Target, a DUF4123 domain-containing protein from Tritonibacter mobilis: MEAIFPPTAKHTYAVMDAAKIFGFQEVLESSGMQHECLYRGRAQERWGDVAPWLVRLKADHALTRELLLKKNNPASFSFLKAPALFLTTDYSFDVVLKHLRRFTKVRAEDGRVLLLRFYDPITFSDLLEAMPSIQVSELIETLKVTYLLPNGAWCTVESVEC

Starting binder, a 74-residue miniprotein: RLYRVRYADGTVRTYDADRDPLPLPADFPPPPRPGGPVMPVHVRAILAALAAAGRRRSPRDLFRPFDDDDDDDQ

This is the structural model for those sequences.
């Protein structure tokens, strides 16, 4: 159990990648944990089955334990590696949801909008390293973010106030 | 602004988001306005930043297609 449930913070959320979790909808609906798709409208209709979902985690739930393990374990919950980012914060579910939705869309040169998979831990790590821009610092500004690298190492990022 | 990454081996890296802006080619279009429904950064700028950092990523791994014509969000 990683320290993603610190006594100093009110809430722990996950941004779960539905594309990496088999039976995702059924798992979430049966879990009793608050959840909502980051995509809205037609994006949600089209991509909801493979979309990022915000989930308010319960520390004692079996899904929470499985998400924190460094293993491919198809017997308990069938997921691909690193299916989630973990967020620790005092902000409510709806505030976090609205915040994260600001970072899902980017524009291509031809004017098309694409959905940025910032919630994929490899992509998240690469963005932090390559783009220490105002946009990336804004993404994490109110959050302590914990994520698993491909080498099996856990990382934590947070804003520094000084 | 600063942010800190803590790695499992105890290493800590501190980044200054405002100090070292990434260089962009002169022919990049201006970024979208801040505060809109789209991040104020272009796909090409993201790809350029990743390439400059030696992070080879397929656009298919970073982005998912989205058709705004199907989502009339006005």
């Amino acid at each position: 159990m990683e320290a993603i449930f610190p006594p100093t913070a009110k809430h722990t959320y996950a941004v779960m990648d539905a594309a990496k979790i088999f039976g995702f909808q059924e798992v979430l609906e049966s879990s009793g944990m608050q959840h909502e798709c980051l995509y809205r409208g037609r994006a949600q209709e089209r991509w909801g089955d493979v979309a990022p979902w915000l989930v308010r985690l319960k520390a004692d739930h079996a899904l929470t334990r499985e998400l924190l393990l460094k293993k491919n374990n198809p017997a308990s919950f069938s997921f691909l590696k690193a299916p989630a980012l973990f967020l620790t914060t005092d902000y409510s579910f709806d505030v976090v949801l609205k915040h994260l939705r600001r970072f899902t869309k980017v524009r291509a040169e031809d004017g098309r909008v694409l959905l940025l998979r910032f919630y994929d831990p490899i992509t998240f790590s690469d963005l932090l390293e390559a783009m220490p821009s105002i946009q990336v610092s804004e993404l994490i500004e109110t959050l302590k973010v914990t994520y698993l690298l491909p080498n099996g190492a856990w990382c934590t990022v947070e804003s520094v106030e000084c | 602004r600063l942010y800190r990454v803590r790695y499992a081996d105890g290493t800590v890296r501190t980044y200054d988001a405002d100090r070292d802006p990434l260089p962009l080619p002169a022919d990049f279009p201006p970024p979208p306005r801040p505060g809109g429904p789209v991040m104020p950064v272009h796909v090409r700028a993201i790809l350029a930043a990743l390439a400059a950092a030696g992070r080879r990523r397929s656009p298919r791994d970073l982005f998912r297609p989205f058709d705004d014509d199907d989502d009339d969000d006005q």

The site spanned several parts of the target. The binder's first strand paired with target Trp154 to Val160, its helix lay against target Asp126, Ala130 and Met131, and its C-terminal loop ran along target Leu114 to Arg117 toward Trp47. All structures and effects on binding came from a prediction model and its scoring of the interface, not from experiment. Each variant was built on the running best and compared with it; mutations always refer to the binder.

Variant 1 was Arg4Leu + Leu50His + Arg55Asp + Asp61Asn. Arg4 had paired with target Glu158, Leu50 had touched target Asp126 and Ala130, Arg55 had formed salt bridges with target Asp126 and Glu129, and the Asp61 backbone had bonded to target Arg117. The variant was far inferior by the score and could not be placed reliably. Putting Asp55 beside two target carboxylates plausibly contributed.

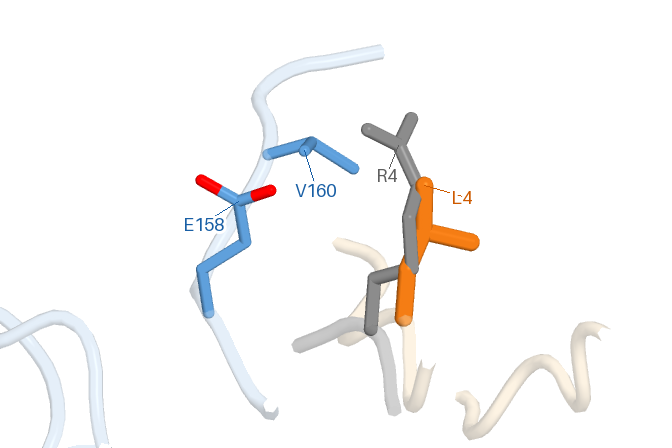
Arg4Leu near target Glu158 and Val160, with the old side chain gray, the new one orange and target residues blue. Only one of the repeated predictions is pictured each time, with dashes for its possible hydrogen bonds; the text goes by what most predictions agree on, which may be fewer bonds.

Variant 2 combined Ala17Trp + Arg64Ser. Ala17 had rested on target Ser133, while Arg64 had lain against target Trp47, Val50 and Leu115 and hydrogen-bonded to target Tyr39 and Tyr119. It scored as inferior, and its binding mode was uncertain. Serine was probably too short to replace arginine's contacts, though the bulky tryptophan may also have interfered.

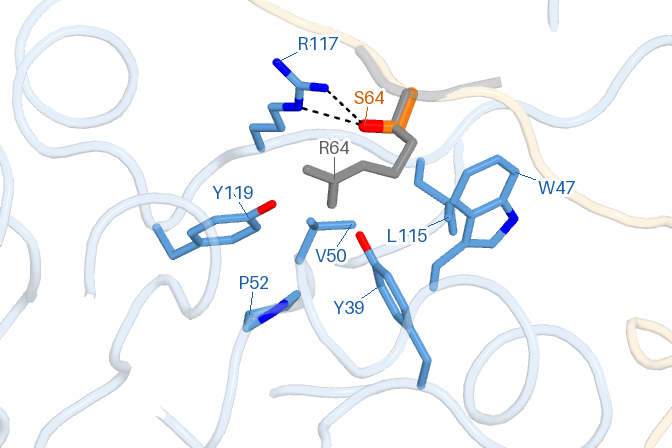
Arg64Ser with target Tyr39, Trp47, Val50, Leu115 and Tyr119.

In variant 3, Pro29Asp + Ile46Val + Asp61Leu + Phe63Asp altered residues that had contacted, respectively, target Glu109, Val106 and Met131, Arg117, and the nonpolar group of Val106, Leu114 and Leu116. The score rated it far inferior. No dependable pose emerged; a carboxylate at position 63 would be poorly suited to such hydrophobic neighbors.

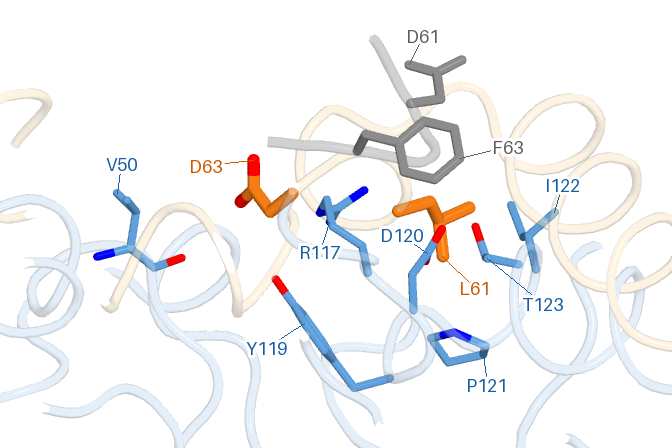
Phe63Asp and Asp61Leu, laid onto the earlier design's pose, near target Arg117, Tyr119, Asp120 and Thr123.

Variant 4 carried Tyr7Arg + Phe63Tyr. Tyr7 had hydrogen-bonded to target Glu129 and touched target Leu149 and Cys155; Phe63 had sat on target Val106, Leu114 and Leu116. This pair was superior by the score and became the running best. Tyr63 retained all three hydrophobic partners, whereas Arg7 kept only target Cys155. Preserving the ring likely made position 63 tolerant, but the contacts did not explain the gain.

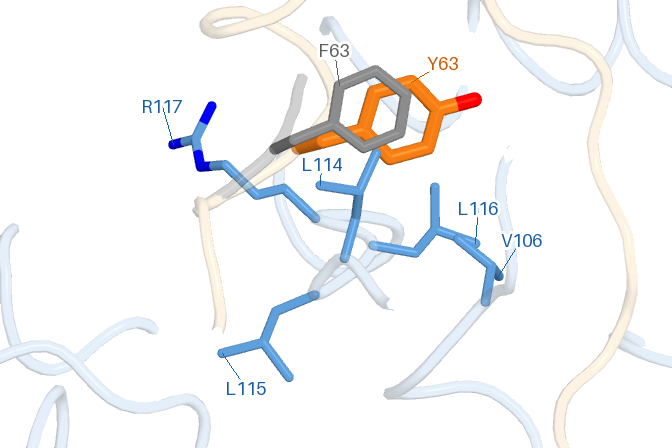
Phe63Tyr with target Val106, Leu114 and Leu116.

Variant 5 introduced Tyr3Arg + Arg4Leu + Phe66Tyr + Asp70Phe. Tyr3 had nestled among target Leu128, Val136, Ile140 and Val157, Arg4 had paired with target Glu158, and Phe66 had covered target Ala43, Val113 and Leu115; Asp70 had made only marginal contact. By the score, it was inferior. Tyr66 added a hydrogen bond to target Lys105, but Arg3 left the hydrophobic cluster for target Glu161, and the Leu4 backbone paired with target Val160. The lost aromatic packing and shifted strand pairing may have outweighed the new bonds.

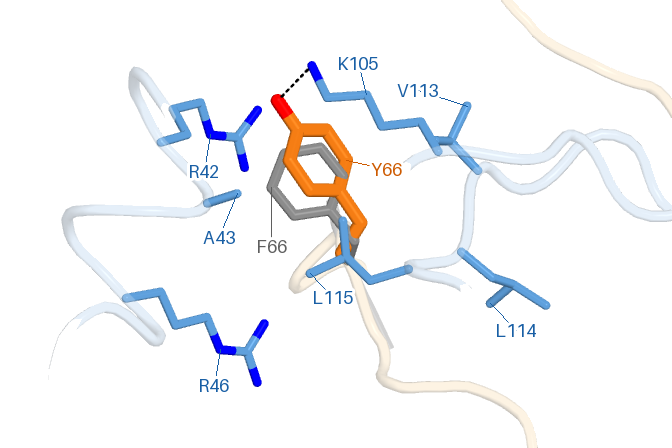
Phe66Tyr with target Ala43, Lys105, Val113 and Leu115.

Variant 6 comprised Leu2Tyr + Arg13Lys + Asp20Ile + Tyr63Glu. Leu2 had paired with target Val160, Arg13 had formed a salt bridge with target Glu129, Asp20 had bonded to target Ser133, and Tyr63 had occupied the patch around target Leu114. The result was far inferior, with no trustworthy placement. As in variant 3, an acid had replaced the ring at position 63, a likely but unisolated cause.

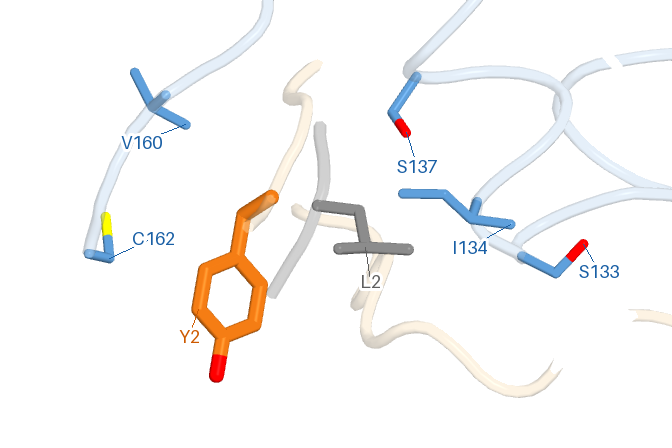
Leu2Tyr near target Ser137, Val160 and Cys162.

Tyr3Val + Pro29Asn + Asp69Trp made up variant 7. Tyr3 had filled the cluster around target Ile140, Pro29 had grazed target Glu109, and Asp69 had touched target Arg42. The score placed it as inferior to the running best. Val3 reached only target Ser137, and neither Asn29 nor Trp69 found a stable partner. Valine was presumably too small to span the surface that tyrosine had covered.

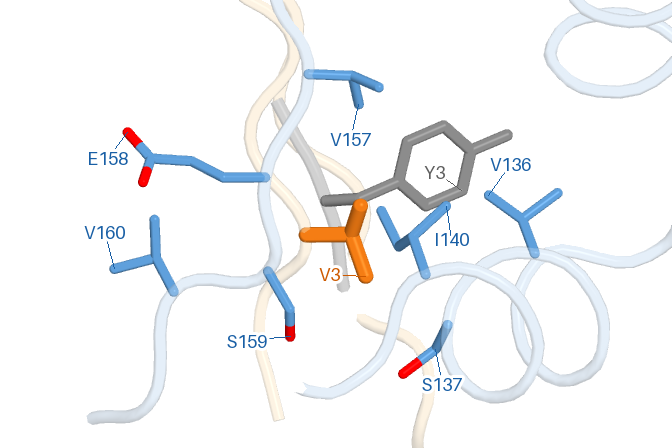
Tyr3Val with target Val136, Ser137, Ile140 and Val157.

Variant 8 was Arg44Asn + Pro65Tyr + Gln74Ile. The backbones of Arg44 and Pro65 had bonded to target Glu109 and Trp47, respectively, with the proline also resting on that tryptophan; Gln74 had no lasting contact. It proved inferior by the score. Asn44 added a hydrogen bond to target Glu109 and Ile74 brushed target Arg40, but Tyr65 moved to target Arg112 and Leu114. Losing the hold on target Trp47 may have been the cost.

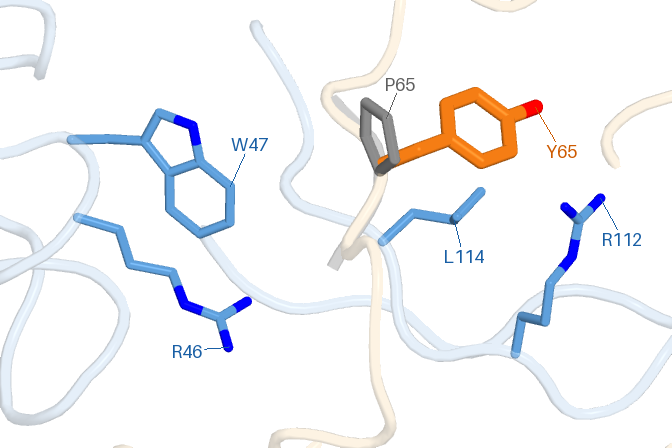
Pro65Tyr with target Trp47, Arg112 and Leu114.

Variant 9 joined Pro21Gly + Pro31Asp + Val43Ile. Pro21 had touched target Ala130, Pro31 had lacked a consistent partner, and the Val43 backbone had bonded to target Glu109. Superior by the score, it replaced the running best. Ile43 kept that bond and reached target Leu114, Asp31 met target Arg107, and Gly21 skimmed target Ser133. Binder Arg7 also gained a salt bridge to target Glu129 as binder Arg13 lost its own. Extra nonpolar bulk at 43 and an acid near arginine could each have helped.

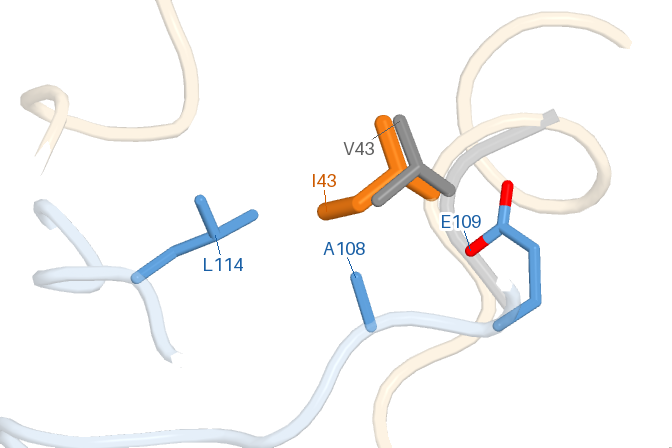
Val43Ile with target Ala108, Glu109 and Leu114.

In variant 10, Ala8Leu + Arg33Leu replaced an alanine lying on target Ala153 and an arginine that just reached target Val113. The outcome was inferior. Leu8 gained backbone pairing and packing with target Trp154, while Leu33 made no persistent contact. The salt bridge from binder Arg7 to target Glu129 disappeared, suggesting that the larger residue disturbed its neighbor.

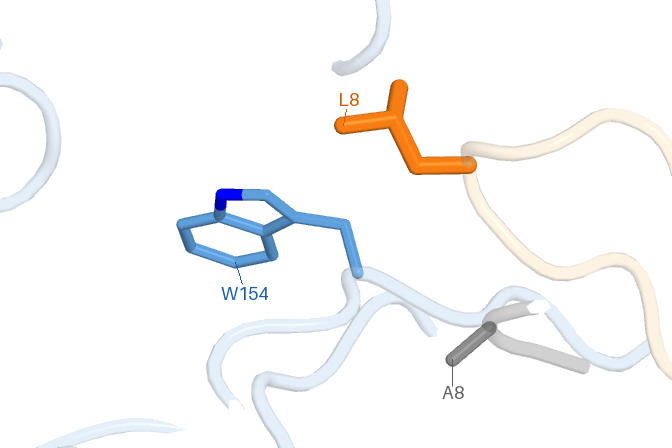
Ala8Leu beside target Trp154, with the old binder laid onto the new pose.

Variant 11 carried Leu22Pro + His42Leu + Leu50Ala + Asp70Phe. Leu22 had contacted target Ala130 and Ser133, His42 target Glu109, and Leu50 target Asp126 and Ala130; Asp70 had no regular partner. The score judged it superior, and all four mutations were carried forward. Pro22 lay on target Ala130 and Met131, Leu42 stayed on target Glu109, and Ala50 and Phe70 made only slight contacts. The backbones of binder Asp20 and Gly21 gained bonds to target Ser133, and binder Ala49 reached target Asp126. Proline may have stiffened the loop, and alanine may have let the helix settle.

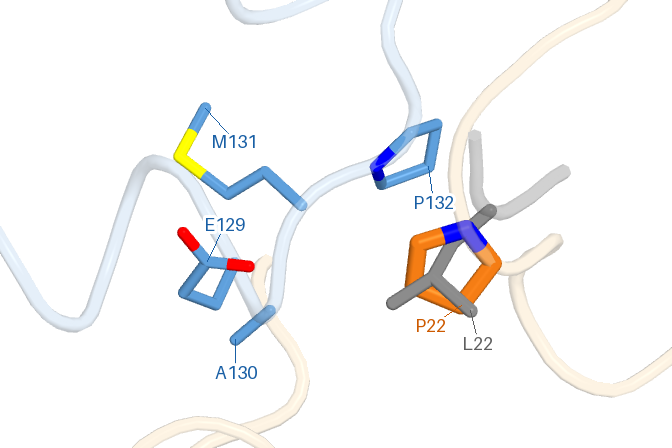
Leu22Pro with target Glu129, Ala130, Met131 and Pro132.

Variant 12 was Phe28Met + Arg57Lys. Phe28 had covered target Arg107, Ala108 and Glu109, and Arg57 had bridged target Asp120 and Asp126 while bonding to target Thr123. It was inferior by the score. Met28 lost target Arg107; Lys57 kept target Thr123 and Asp126 but lost Asp120. A single amine probably could not serve both acids as the broad guanidinium group had.

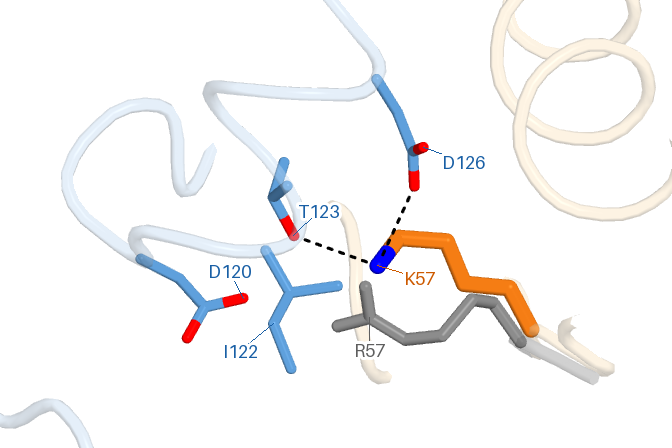
Arg57Lys with target Asp120, Ile122, Thr123 and Asp126.

Variant 13 combined Phe28Met + Tyr63Phe + Arg64Gln. Phe28 had lain along target Arg107 to Glu109, Tyr63 had bonded to target Arg112 and touched target Leu114, and Arg64 had rested on target Trp47, Val50, Leu115 and Arg117. This set scored as far inferior. The pose shifted, leaving Met28 almost without contact. Phe63 packed on the hydrophobic patch but lacked the hydroxyl bond. Gln64 hydrogen-bonded to target Tyr39 and Tyr119 yet packed only on target Leu115, so polar bonds apparently did not make up for the lost coverage.

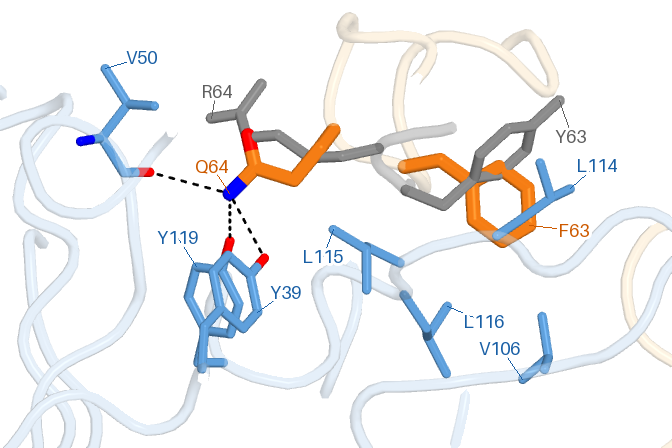
Arg64Gln and Tyr63Phe with target Tyr39, Val106, Leu114, Leu115 and Tyr119.

Ala8Val + Phe28Tyr defined variant 14. Ala8 had lightly touched target Leu149, Asn151, Ala153 and Cys155, and Phe28 had covered target Arg107 to Glu109. The score marked it far inferior. Tyr28 kept the same partners and Val8 paired with target Trp154, while binder Gly21 and Pro29 each lost a contact. These modest changes did not account for so large a drop.

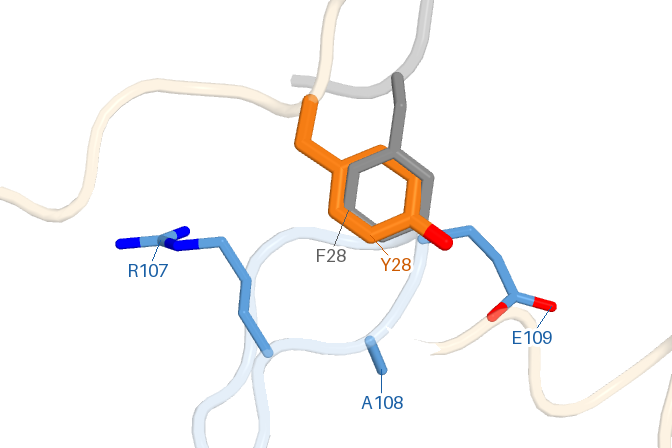
Phe28Tyr with target Arg107, Ala108 and Glu109.

Variant 15 introduced Arg6Gln + Ala8Pro + Pro22Asn. Arg6 had paired with target Thr156, Ala8 had skirted target Leu149 and Cys155, and Pro22 had sat on target Ala130 and Met131. By the score it was inferior. Gln6 kept the pairing, Pro8 packed more firmly, and Asn22 added bonds to the target backbone at Glu129 and Met131. However, binder Ala17 and Asp20 lost backbone pairing with target Ile134 and Ser133, perhaps because the loop changed shape without Pro22.

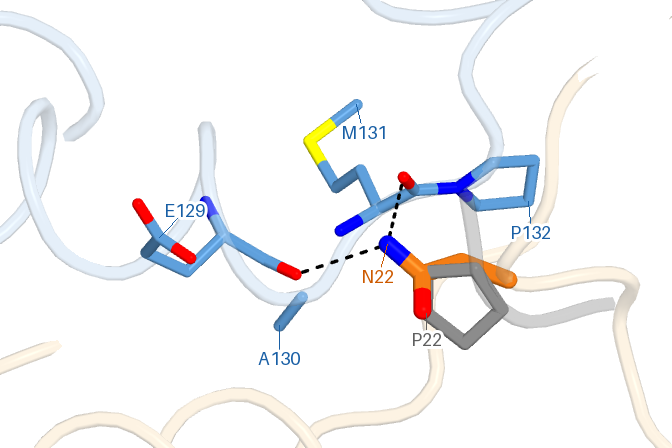
Pro22Asn with target Glu129, Ala130, Met131 and Pro132.

Variant 16 comprised Asp20Trp + Arg64Asp + Asp72Ser. The Asp20 backbone had bonded to target Ser133, Arg64 had stretched across target Trp47, Val50 and Leu115, and Asp72 had grazed target Arg40 and Lys105. It came out far inferior, and the model found no convincing complex. Although an acid might seem to suit nearby target Arg117, arginine's length probably mattered more, consistent with the serine and glutamine variants.

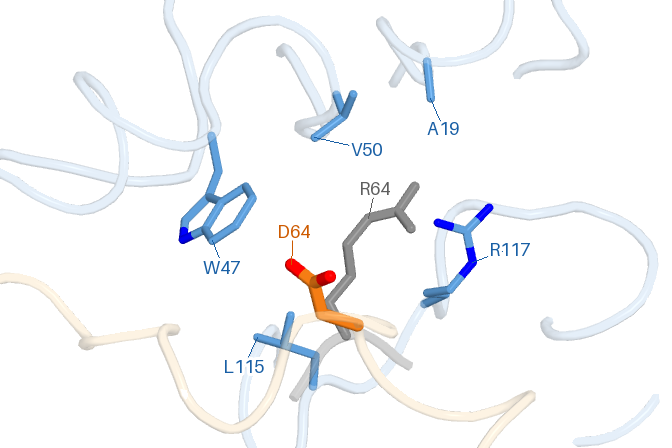
Arg64Asp with target Trp47, Val50, Leu115 and Arg117.

Variant 17 was Leu42Gly + Ala50Leu. Leu42 had rested on target Glu109, and Ala50 had only just reached target Asp126. The pair was inferior by the score. Gly42 nearly lost contact, and Leu50 regained target Asp126 and Ala130, while binder Ala49 came away from target Asp126. Leucine may have propped the helix outward, or glycine may have loosened the preceding loop.

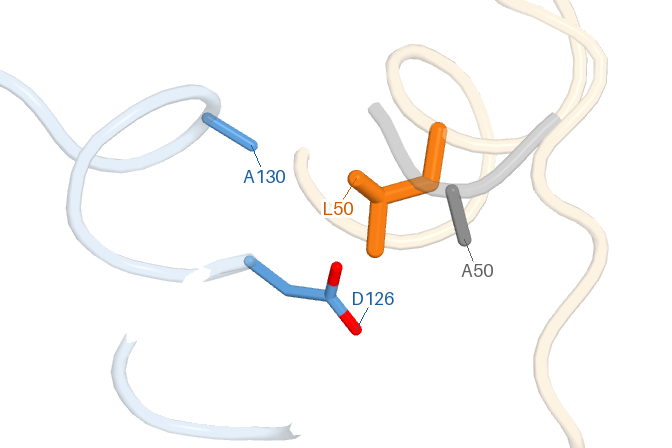
Ala50Leu with target Asp126 and Ala130, with the old binder laid onto the new pose.

The best design overall was variant 11, which was far superior to the start by the score and had a confidently predicted interface. It carried Tyr7Arg + Pro21Gly + Leu22Pro + Pro31Asp + His42Leu + Val43Ile + Leu50Ala + Phe63Tyr + Asp70Phe.

Final sequence: RLYRVRRADGTVRTYDADRDGPPLPADFPPDPRPGGPVMPVLIRAILAAAAAAGRRRSPRDLYRPFDDDFDDDQ

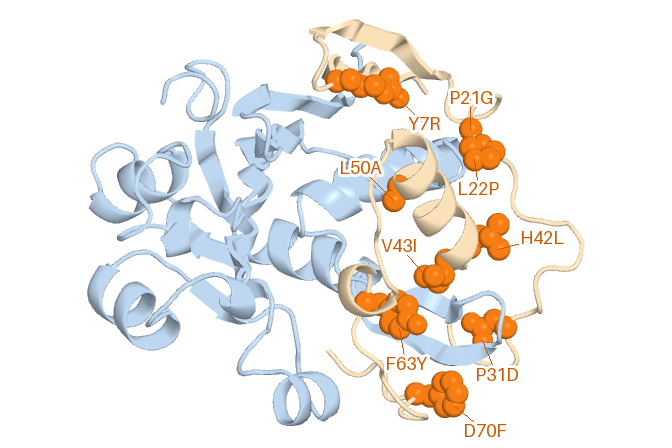
The whole final complex, with the target pale blue, the binder pale orange and side chains that differ from the start as orange spheres.

Because no mutation was tested alone, the preferences at individual positions remained inferences. The predictions favored a binder whose first strand paired with target Thr156 to Val160, with tyrosine at position 3 against target Val136, Ile140 and Val157. In the C-terminal loop they favored an aromatic ring at 63 near target Leu114, a long arginine at 64 across target Trp47, Val50 and Leu115, proline at 65 and the retained Phe66. Arginines at binder positions 7, 55 and 57 complemented target Glu129, Asp126 and Asp120, while binder Asp31 and Phe28 met target Arg107. The preferred design also had Gly21 and Pro22 near target Ala130 to Ser133, nonpolar Leu42 and Ile43, and a small residue at 50.

The predictions disfavored variants with acids at binder positions 55, 63 or 64, shorter side chains at 64, replacements for Tyr3 or Phe28, or anything larger than alanine at 8. New hydrogen bonds did not rescue variants that gave up established packing or backbone pairing.